The site on this target, a DUF3887 domain-containing protein from Spirosoma pollinicola, poses a problem of mixed chemistry. Hydrophobic side chains from helices, strands and loops lie among charged groups and backbone atoms, and a binder has to cover the former without stranding the latter away from water. The binder here is a 122-residue nanobody, numbered sequentially rather than by an antibody scheme.

Target sequence: MNHTTLFLIAGLLAHVAQAQTFRASATNSKLDSLAKLAQRFTNNNQPDSLYALMGDDFKKAISMNRVKQVLRGINKEAGEWISLESQAVTGGVAHYKAVFKLMSFNFYISQDKQGKIYTYLFKPL

Starting nanobody: QVQLAESGGGLVQAGGSLRLSCAASGRTSSIYRMGWFRQAPGKERDFVAGINRDDGRTYYADSVKGRFTITRDNYKNTLYLQMDSLKPEDTAVYYCKGVAVRGPLLLFKSVWGQGTLVTVSS

Backbone model:
């Protein structure tokens, strides 16, 4: 193997490592974007838009009417969803502290292969 | 379910103090937020003060801030409202409210007490 061939191989390995880092960053950025969309649609009382973010497996368990009920309850009882405070990402599930005007929760979100919501739940702090 | 019972209302002169109590019974572990509301004659129920289960953070309406103090005794499952520097404008029926959260999608349920009358005379 000559010097030119060796440099090309080394350059390819560096590009692959850079691409892998970029993909991991883009994946985390996509989860952040998905969480912020959910926050926005919740605050704007847009249940149709929020439901459209949800994947087919999620929709098998949760109806549009349930999402409407949840958003009405949040608006009345928790108030504005002020912030998403990132805590961790474990096994493709992003964990936030979700701060509402009147309440706070642990919030978990993940995506399926199509980039739709797969995990979406709140738990006590 | 959860049941709330208020006590401690009465007649007091302006500048005086009262302490309201709200005893919670039943499935009290499902309550994420408790608070006090009041309803003056001919008006809607207005928020007075609230306290969150998660961090104990308190919230006050501007009209009562610095005069009223909300506290919670988790051992007795009792919510308190210390009302100091009372004004005639504070005259109202005071209601205790609990907000329960069910399931992972934040399904809320509100529970109200029967109310206790506070009258502040000049």
């Amino acid at each position: 193997m000559n010097h030119t061939t060796l440099f090309l191989i080394a350059g390819l390995l560096a590009h692959v490592a850079q691409a892998q880092t970029f993909r991991a960053s883009a994946t985390n950025s996509k989860l952040d974007s998905l969480a912020k969309l959910a926050q926005r649609f919740t605050n704007n009382n847009q249940p149709d838009s929020l439901y459209a973010l949800m994947g087919d497996d999620f929709k098998k368990a949760i109806s549009m009417n349930r999402v409407k009920q949840v958003l009405r309850g949040i608006n009345k009882e928790a108030g504005e969803w002020i912030s998403l405070e990132s805590q961790a990402v474990t096994g493709g599930v992003a964990h936030y502290k979700a701060v509402f005007k009147l309440m706070s929760f642990n919030f978990y979100i993940s995506q399926d292969k199509q980039g739709k919501i797969y995990t979406y739940l709140f738990k006590p702090l | 379910q959860v049941q709330l019972a208020e006590s401690g209302g009465g007649l007091v002169q302006a500048g005086g103090s009262l302490r309201l109590s709200c005893a919670a019974s039943g499935r009290t572990s499902s309550i994420y937020r408790m608070g006090w509301f009041r309803q003056a004659p001919g008006k809607e129920r207005d928020f007075v003060a609230g306290i969150n289960r998660d961090d104990g953070r308190t919230y006050y309406a501007d009209s009562v801030k610095g005069r009223f103090t909300i506290t919670r005794d988790n051992y007795k499952n009792t919510l308190y409202l210390q009302m100091d520097s009372l004004k005639p404008e504070d005259t109202a029926v005071y209601y205790c409210k609990g907000v329960a959260v069910r399931g992972p999608l934040l399904l809320f349920k509100s529970v109200w007490g029967q109310g206790t009358l506070v009258t502040v005379s000049s």

All structures and effects on binding are computed predictions, not measurements.

## Candidate 1: L106D

The binder carrying L106D is predicted to underperform the starting design. In CDR3, L106 rests against target I74, F100, F105 and F122; with aspartate, the nanobody has no reliable placement. Burying a carboxylate among those hydrophobic groups is probably too costly, and leucine stays.

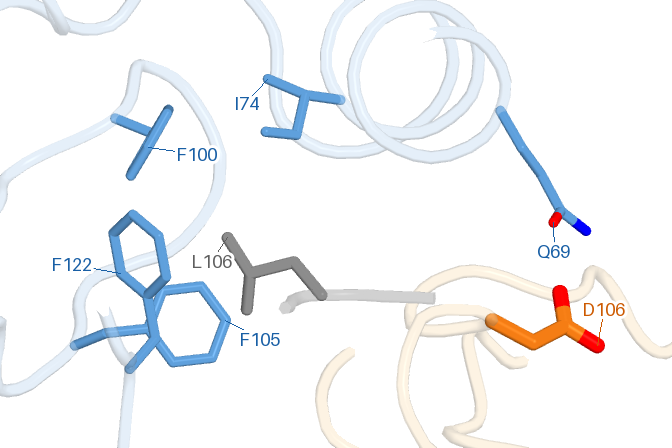
L106D, with the old side chain gray, the new one orange, and target I74, F100, F105 and F122 blue. These views use one predicted model apiece and draw its polar contacts as dashes; some don't hold up in repeat predictions, and the text doesn't count them.

## Candidate 2: Y32A and R33S

Modelling Y32A with R33S suggests better binding. In CDR1, alanine trades the tyrosine's contacts with target F105 and P124 for M103, while serine keeps the arginine's contact with target L102. Binder N52 shifts its hydrogen bond from the backbone of target L102 to that of F100, where binder R57 joins it, and binder L106 loses touch with F100. Smaller side chains may let the loops settle differently, though neither replacement is tested alone. This becomes the running best.

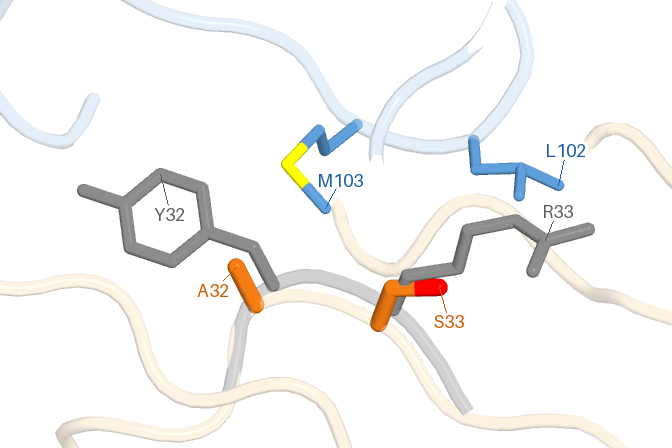
Y32A and R33S beside target L102 and M103.

## Candidate 3: P104E

Should P104E be made, recognition of the target is expected to deteriorate. This CDR3 position keeps its main-chain hydrogen bond to target F122 but loses the proline's contact with L121, apparently with nothing here to compensate. The replacement is dropped.

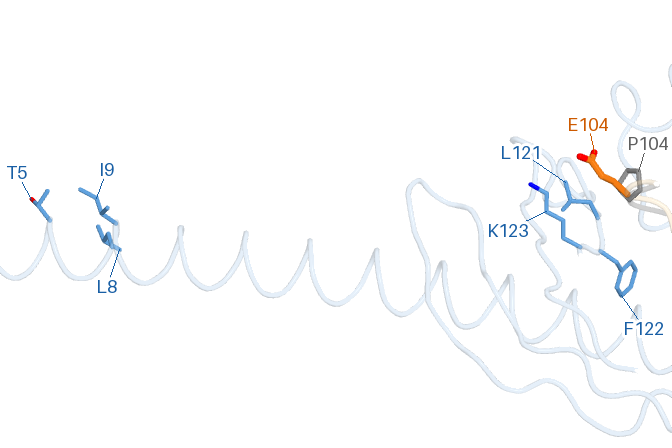
P104E near target L121, F122 and K123.

## Candidate 4: F108R

Once F108R is made, the binder is predicted to grip far more loosely than the running best. The CDR3 phenylalanine lies across target G73, I74, E77, A78 and M103, and arginine yields no dependable complex. Even with E77 nearby, a flexible cation seems a poor substitute for a ring against this helix. F108 stays.

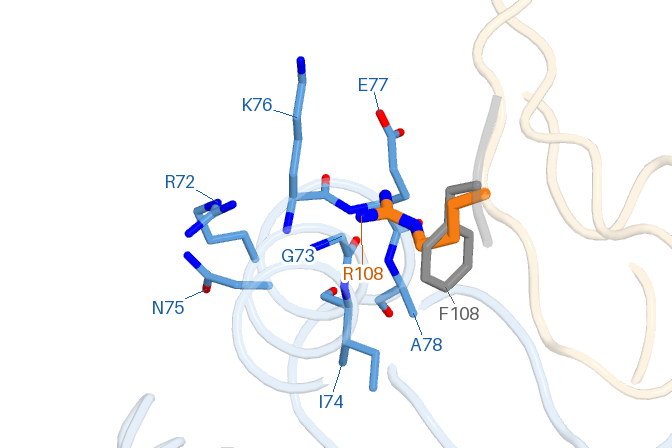
F108R beside target G73, I74, E77 and A78.

## Candidate 5: S33T, R53Y, R57A and V99L

The binder carrying S33T, R53Y, R57A and V99L is predicted to fall far short of the running best. Beforehand, S33 touches target L102, R53 grazes it, R57 bonds to the target's F100 backbone, and V99 meets target E77 and M103. Afterwards, no convincing arrangement emerges. Added bulk or the lost bond could be responsible, and all four are discarded.

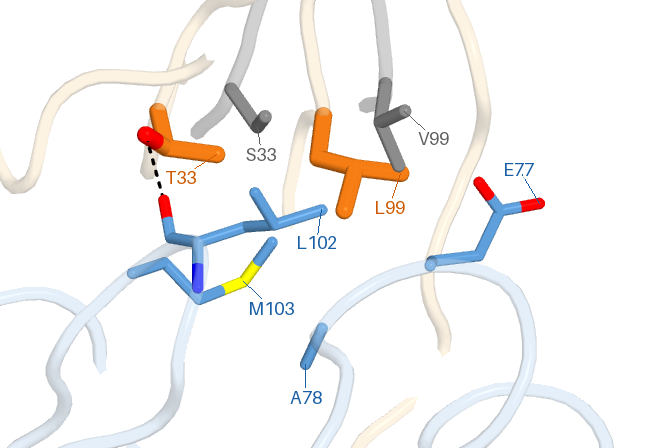
S33T and V99L with target E77, A78, L102 and M103.

## Candidate 6: N52H, V99D, G103I and L107Y

Modelling N52H, V99D, G103I and L107Y suggests much poorer binding. G103 and L107 only skim the target, but N52, in CDR2, hydrogen-bonds to target S104 and the F100 backbone, and V99 lies against target E77. The variant cannot be placed with confidence. Histidine may disrupt those bonds and aspartate may repel E77, but the effects cannot be separated. None is kept.

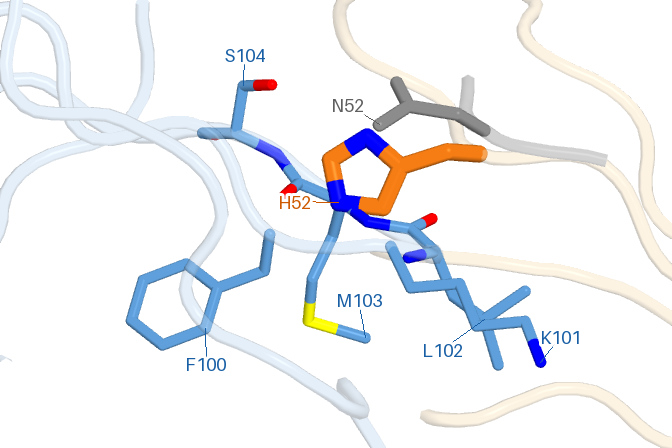
N52H beside target F100 through S104.

## Candidate 7: L107N

With L107N, recognition is predicted to improve. This CDR3 leucine only brushes target R66 and Q69, and asparagine brushes R66 alone. The contacts do not explain the gain, although a polar amide may suit a position at the rim. L107N joins the running best.

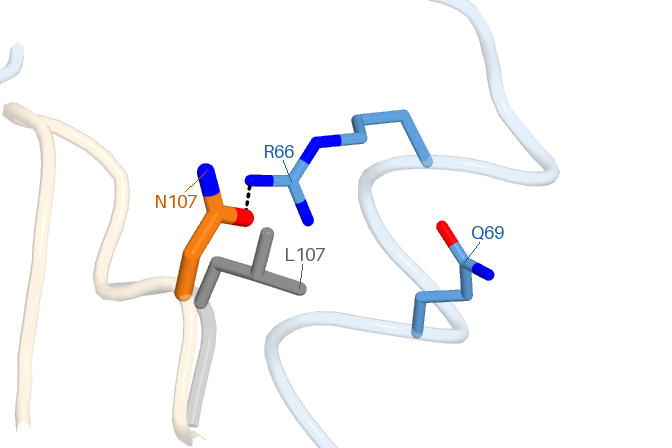
L107N near target R66 and Q69.

## Candidate 8: N52A, R57S, K97H and N107D

Once N52A, R57S, K97H and N107D are made, the modelled grip is far looser. In the running best, N52 and R57 bond to the target backbone, binder K97 forms a salt bridge with target E77, and N107 grazes target R66. The variant finds no trustworthy position, plausibly because several polar anchors go at once. The set is dropped.

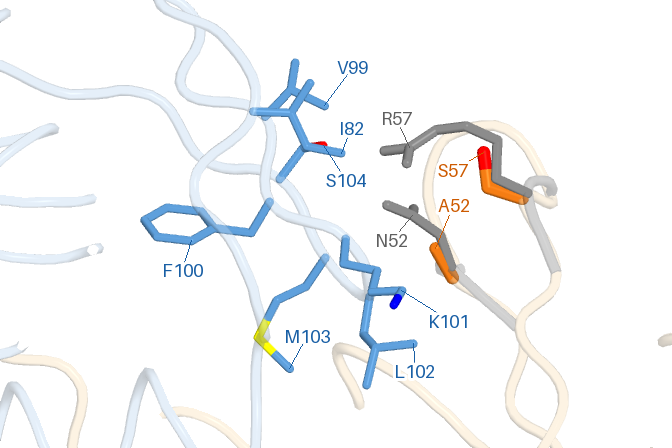
N52A and R57S with target I82 and F100 through S104.

## Candidate 9: R53L, D54E, G103D and P104E

The binder carrying R53L, D54E, G103D and P104E is predicted to outperform the running best. Where G103 hardly reaches target F122, D103 forms a salt bridge with target R66. In CDR2, position 53 still grazes target L102, and E54 stays against target S104 and L125 but loses the aspartate's bond to the S104 backbone. E104 again gives up target L121. Since P104E alone fares worse, its companions probably compensate, perhaps through the new salt bridge. All four are carried forward.

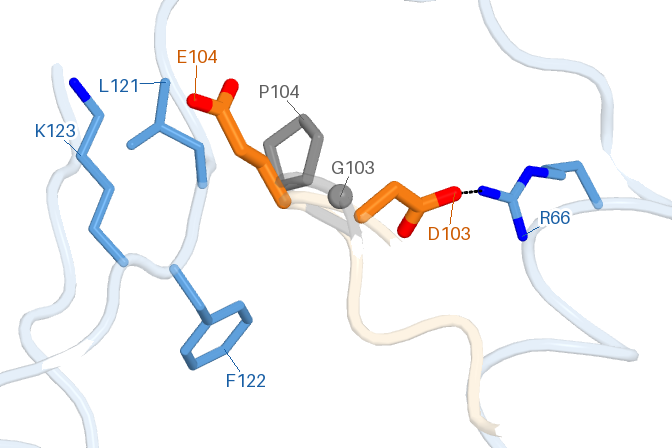
G103D and P104E with target R66, L121, F122 and K123.

## Candidate 10: E54L

Modelling E54L suggests poorer binding. Both side chains lie against target S104 and L125, so the contacts leave the loss unexplained. A carboxylate may simply suit the neighbourhood of target K97 better. E54 stays.

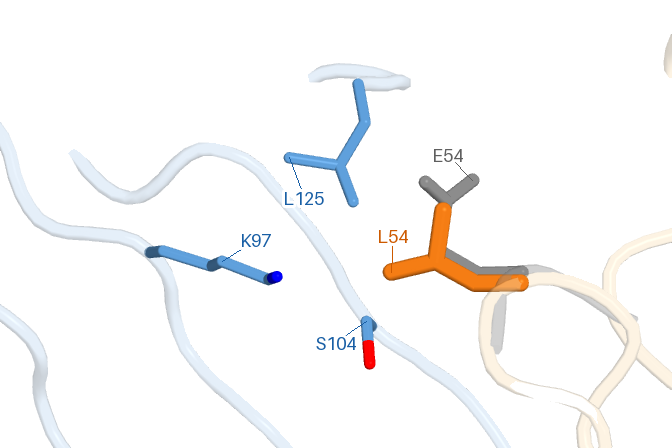
E54L among target K97, S104 and L125.

## Candidate 11: F108S

Should F108S be made, predicted recognition deteriorates sharply. The ring covers target G73, I74, E77 and M103, and with serine no credible complex forms. A small polar residue now fares like a long charged one, which points to a need for the ring's broad nonpolar surface. F108 is retained.

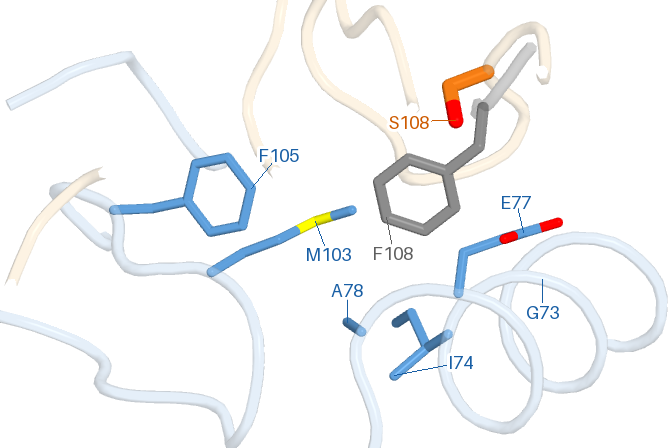
F108S beside target G73, I74, E77 and M103.

## Candidate 12: A32Y and L106F

With A32Y and L106F, the binder is expected to hold on far more loosely. Tyrosine adds target F105 and P124 to the alanine's M103 contact, and phenylalanine adds target V70 to the leucine's partners. Binder E54 gains a bond to target S104, but binder D103 loses its salt bridge and binder L105 leaves target I62. The extra bulk may displace CDR3, so more contact need not mean a better fit. Neither is kept.

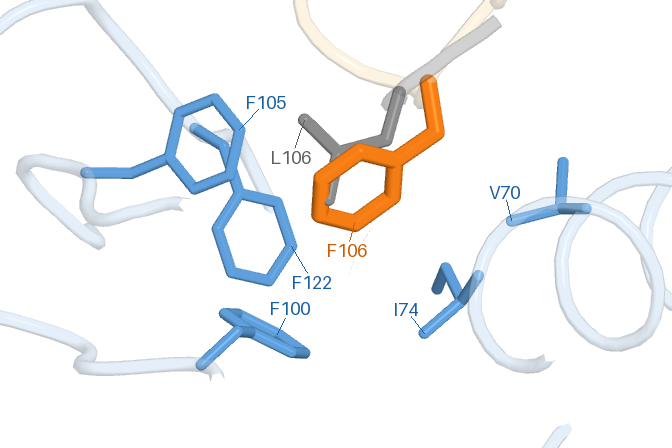
L106F among target V70, I74, F100, F105 and F122.

## Candidate 13: A32N, A100K, E104P and N107L

The binder carrying A32N, A100K, E104P and N107L is predicted to underperform the running best by a wide margin. Position 32 still touches target M103, and position 100 has no steady partner either way. Proline regains target L121, and leucine settles against target R66, Q69 and V70. These contacts do not account for the loss, though undoing the favorable L107N may contribute. The running best stands.

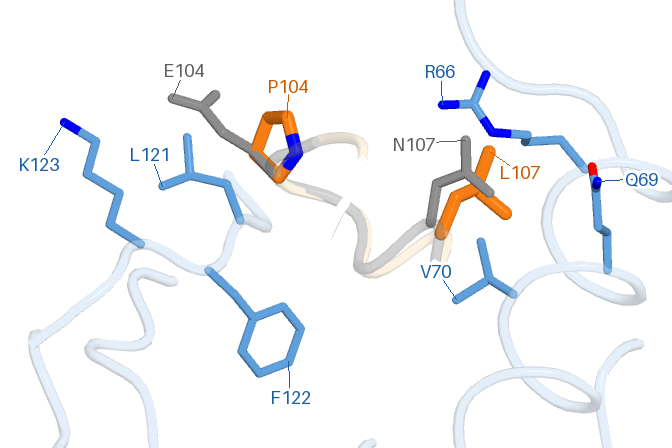
E104P and N107L with target R66, Q69, V70, L121 and F122.

## Candidate 14: I31L, Y59G, A100K and L106P

Modelling I31L, Y59G, A100K and L106P suggests better binding. Proline keeps the leucine's contacts with target I74, F105 and F122, losing F100. Glycine gives up the CDR2 tyrosine's bond to the target's K101 backbone and most of its packing, while binder R57 now leans on target I82 and K101, and binder E54 bonds to target S104. Positions 31 and 100 make no lasting contact before or after. CDR2 may be seating itself better, but no single replacement can take the credit. All four are adopted.

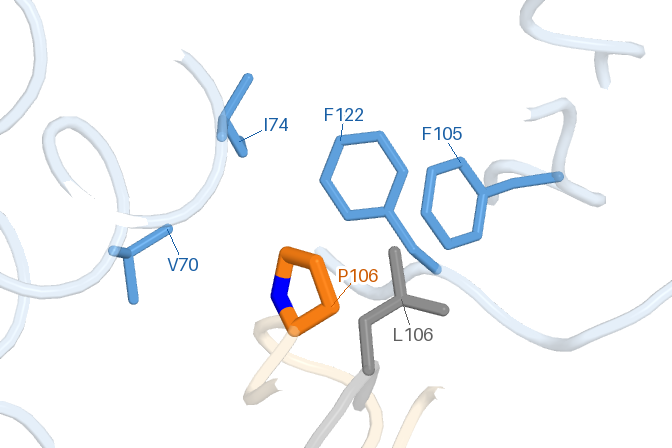
L106P among target V70, I74, F105 and F122.

## Candidate 15: N52Q and L105I

Should N52Q and L105I be made, recognition is expected to deteriorate greatly. N52 bonds to target S104 and the backbone of F100 and M103, while L105, in CDR3, fits against target I62, R66 and V70. The variant has no reliable placement. Both replacements preserve chemistry, so length or branching probably matters at one position or both. They are discarded.

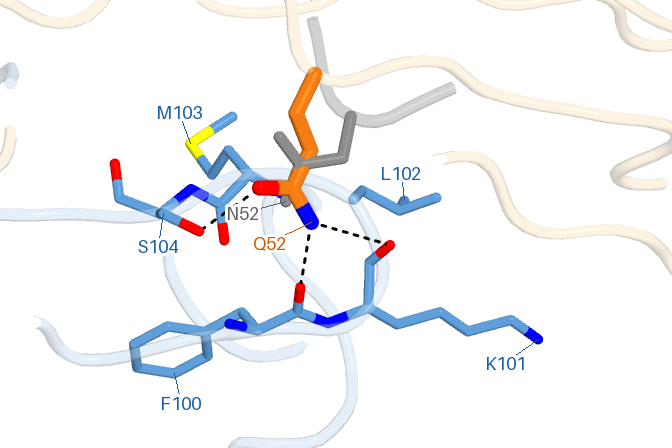
N52Q beside target F100 through S104.

## What this target wants

The best design overall is candidate 14, predicted to bind far better than the start, with a confidently modelled interface. It carries I31L, Y32A, R33S, R53L, D54E, Y59G, A100K, G103D, P104E, L106P and L107N.

Final nanobody: QVQLAESGGGLVQAGGSLRLSCAASGRTSSLASMGWFRQAPGKERDFVAGINLEDGRTGYADSVKGRFTITRDNYKNTLYLQMDSLKPEDTAVYYCKGVKVRDELPNFKSVWGQGTLVTVSS

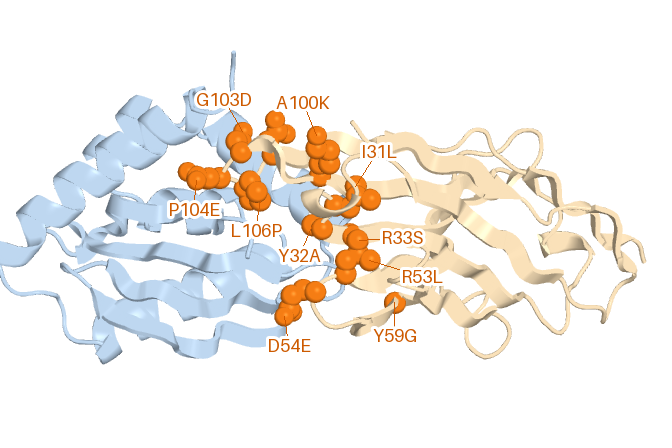
The whole final complex, with the target pale blue, the binder pale orange and side chains that differ from the start as orange spheres.

The predictions favor a nonpolar CDR3 core: phenylalanine at 108 against target G73, I74 and M103, leucine or proline at 106 against target I74, F105 and F122, and leucine at 105, supported by V99 and V101. Around it they favor complementary charges, pairing binder K97 with target E77, binder D103 with target R66, and binder E54 with target K97. Asparagine at 52 bonds along target F100 to S104, and the backbone at binder position 104 pairs with target F122. Small residues at 32 and 33, tested together, and asparagine at 107 also fare well.

The predictions argue most directly against aspartate at 106, charged or small polar residues at 108, and leucine at 54. With less certainty, because the replacements come in groups, they also discourage altering N52 or adding aromatic bulk at 32 and 106.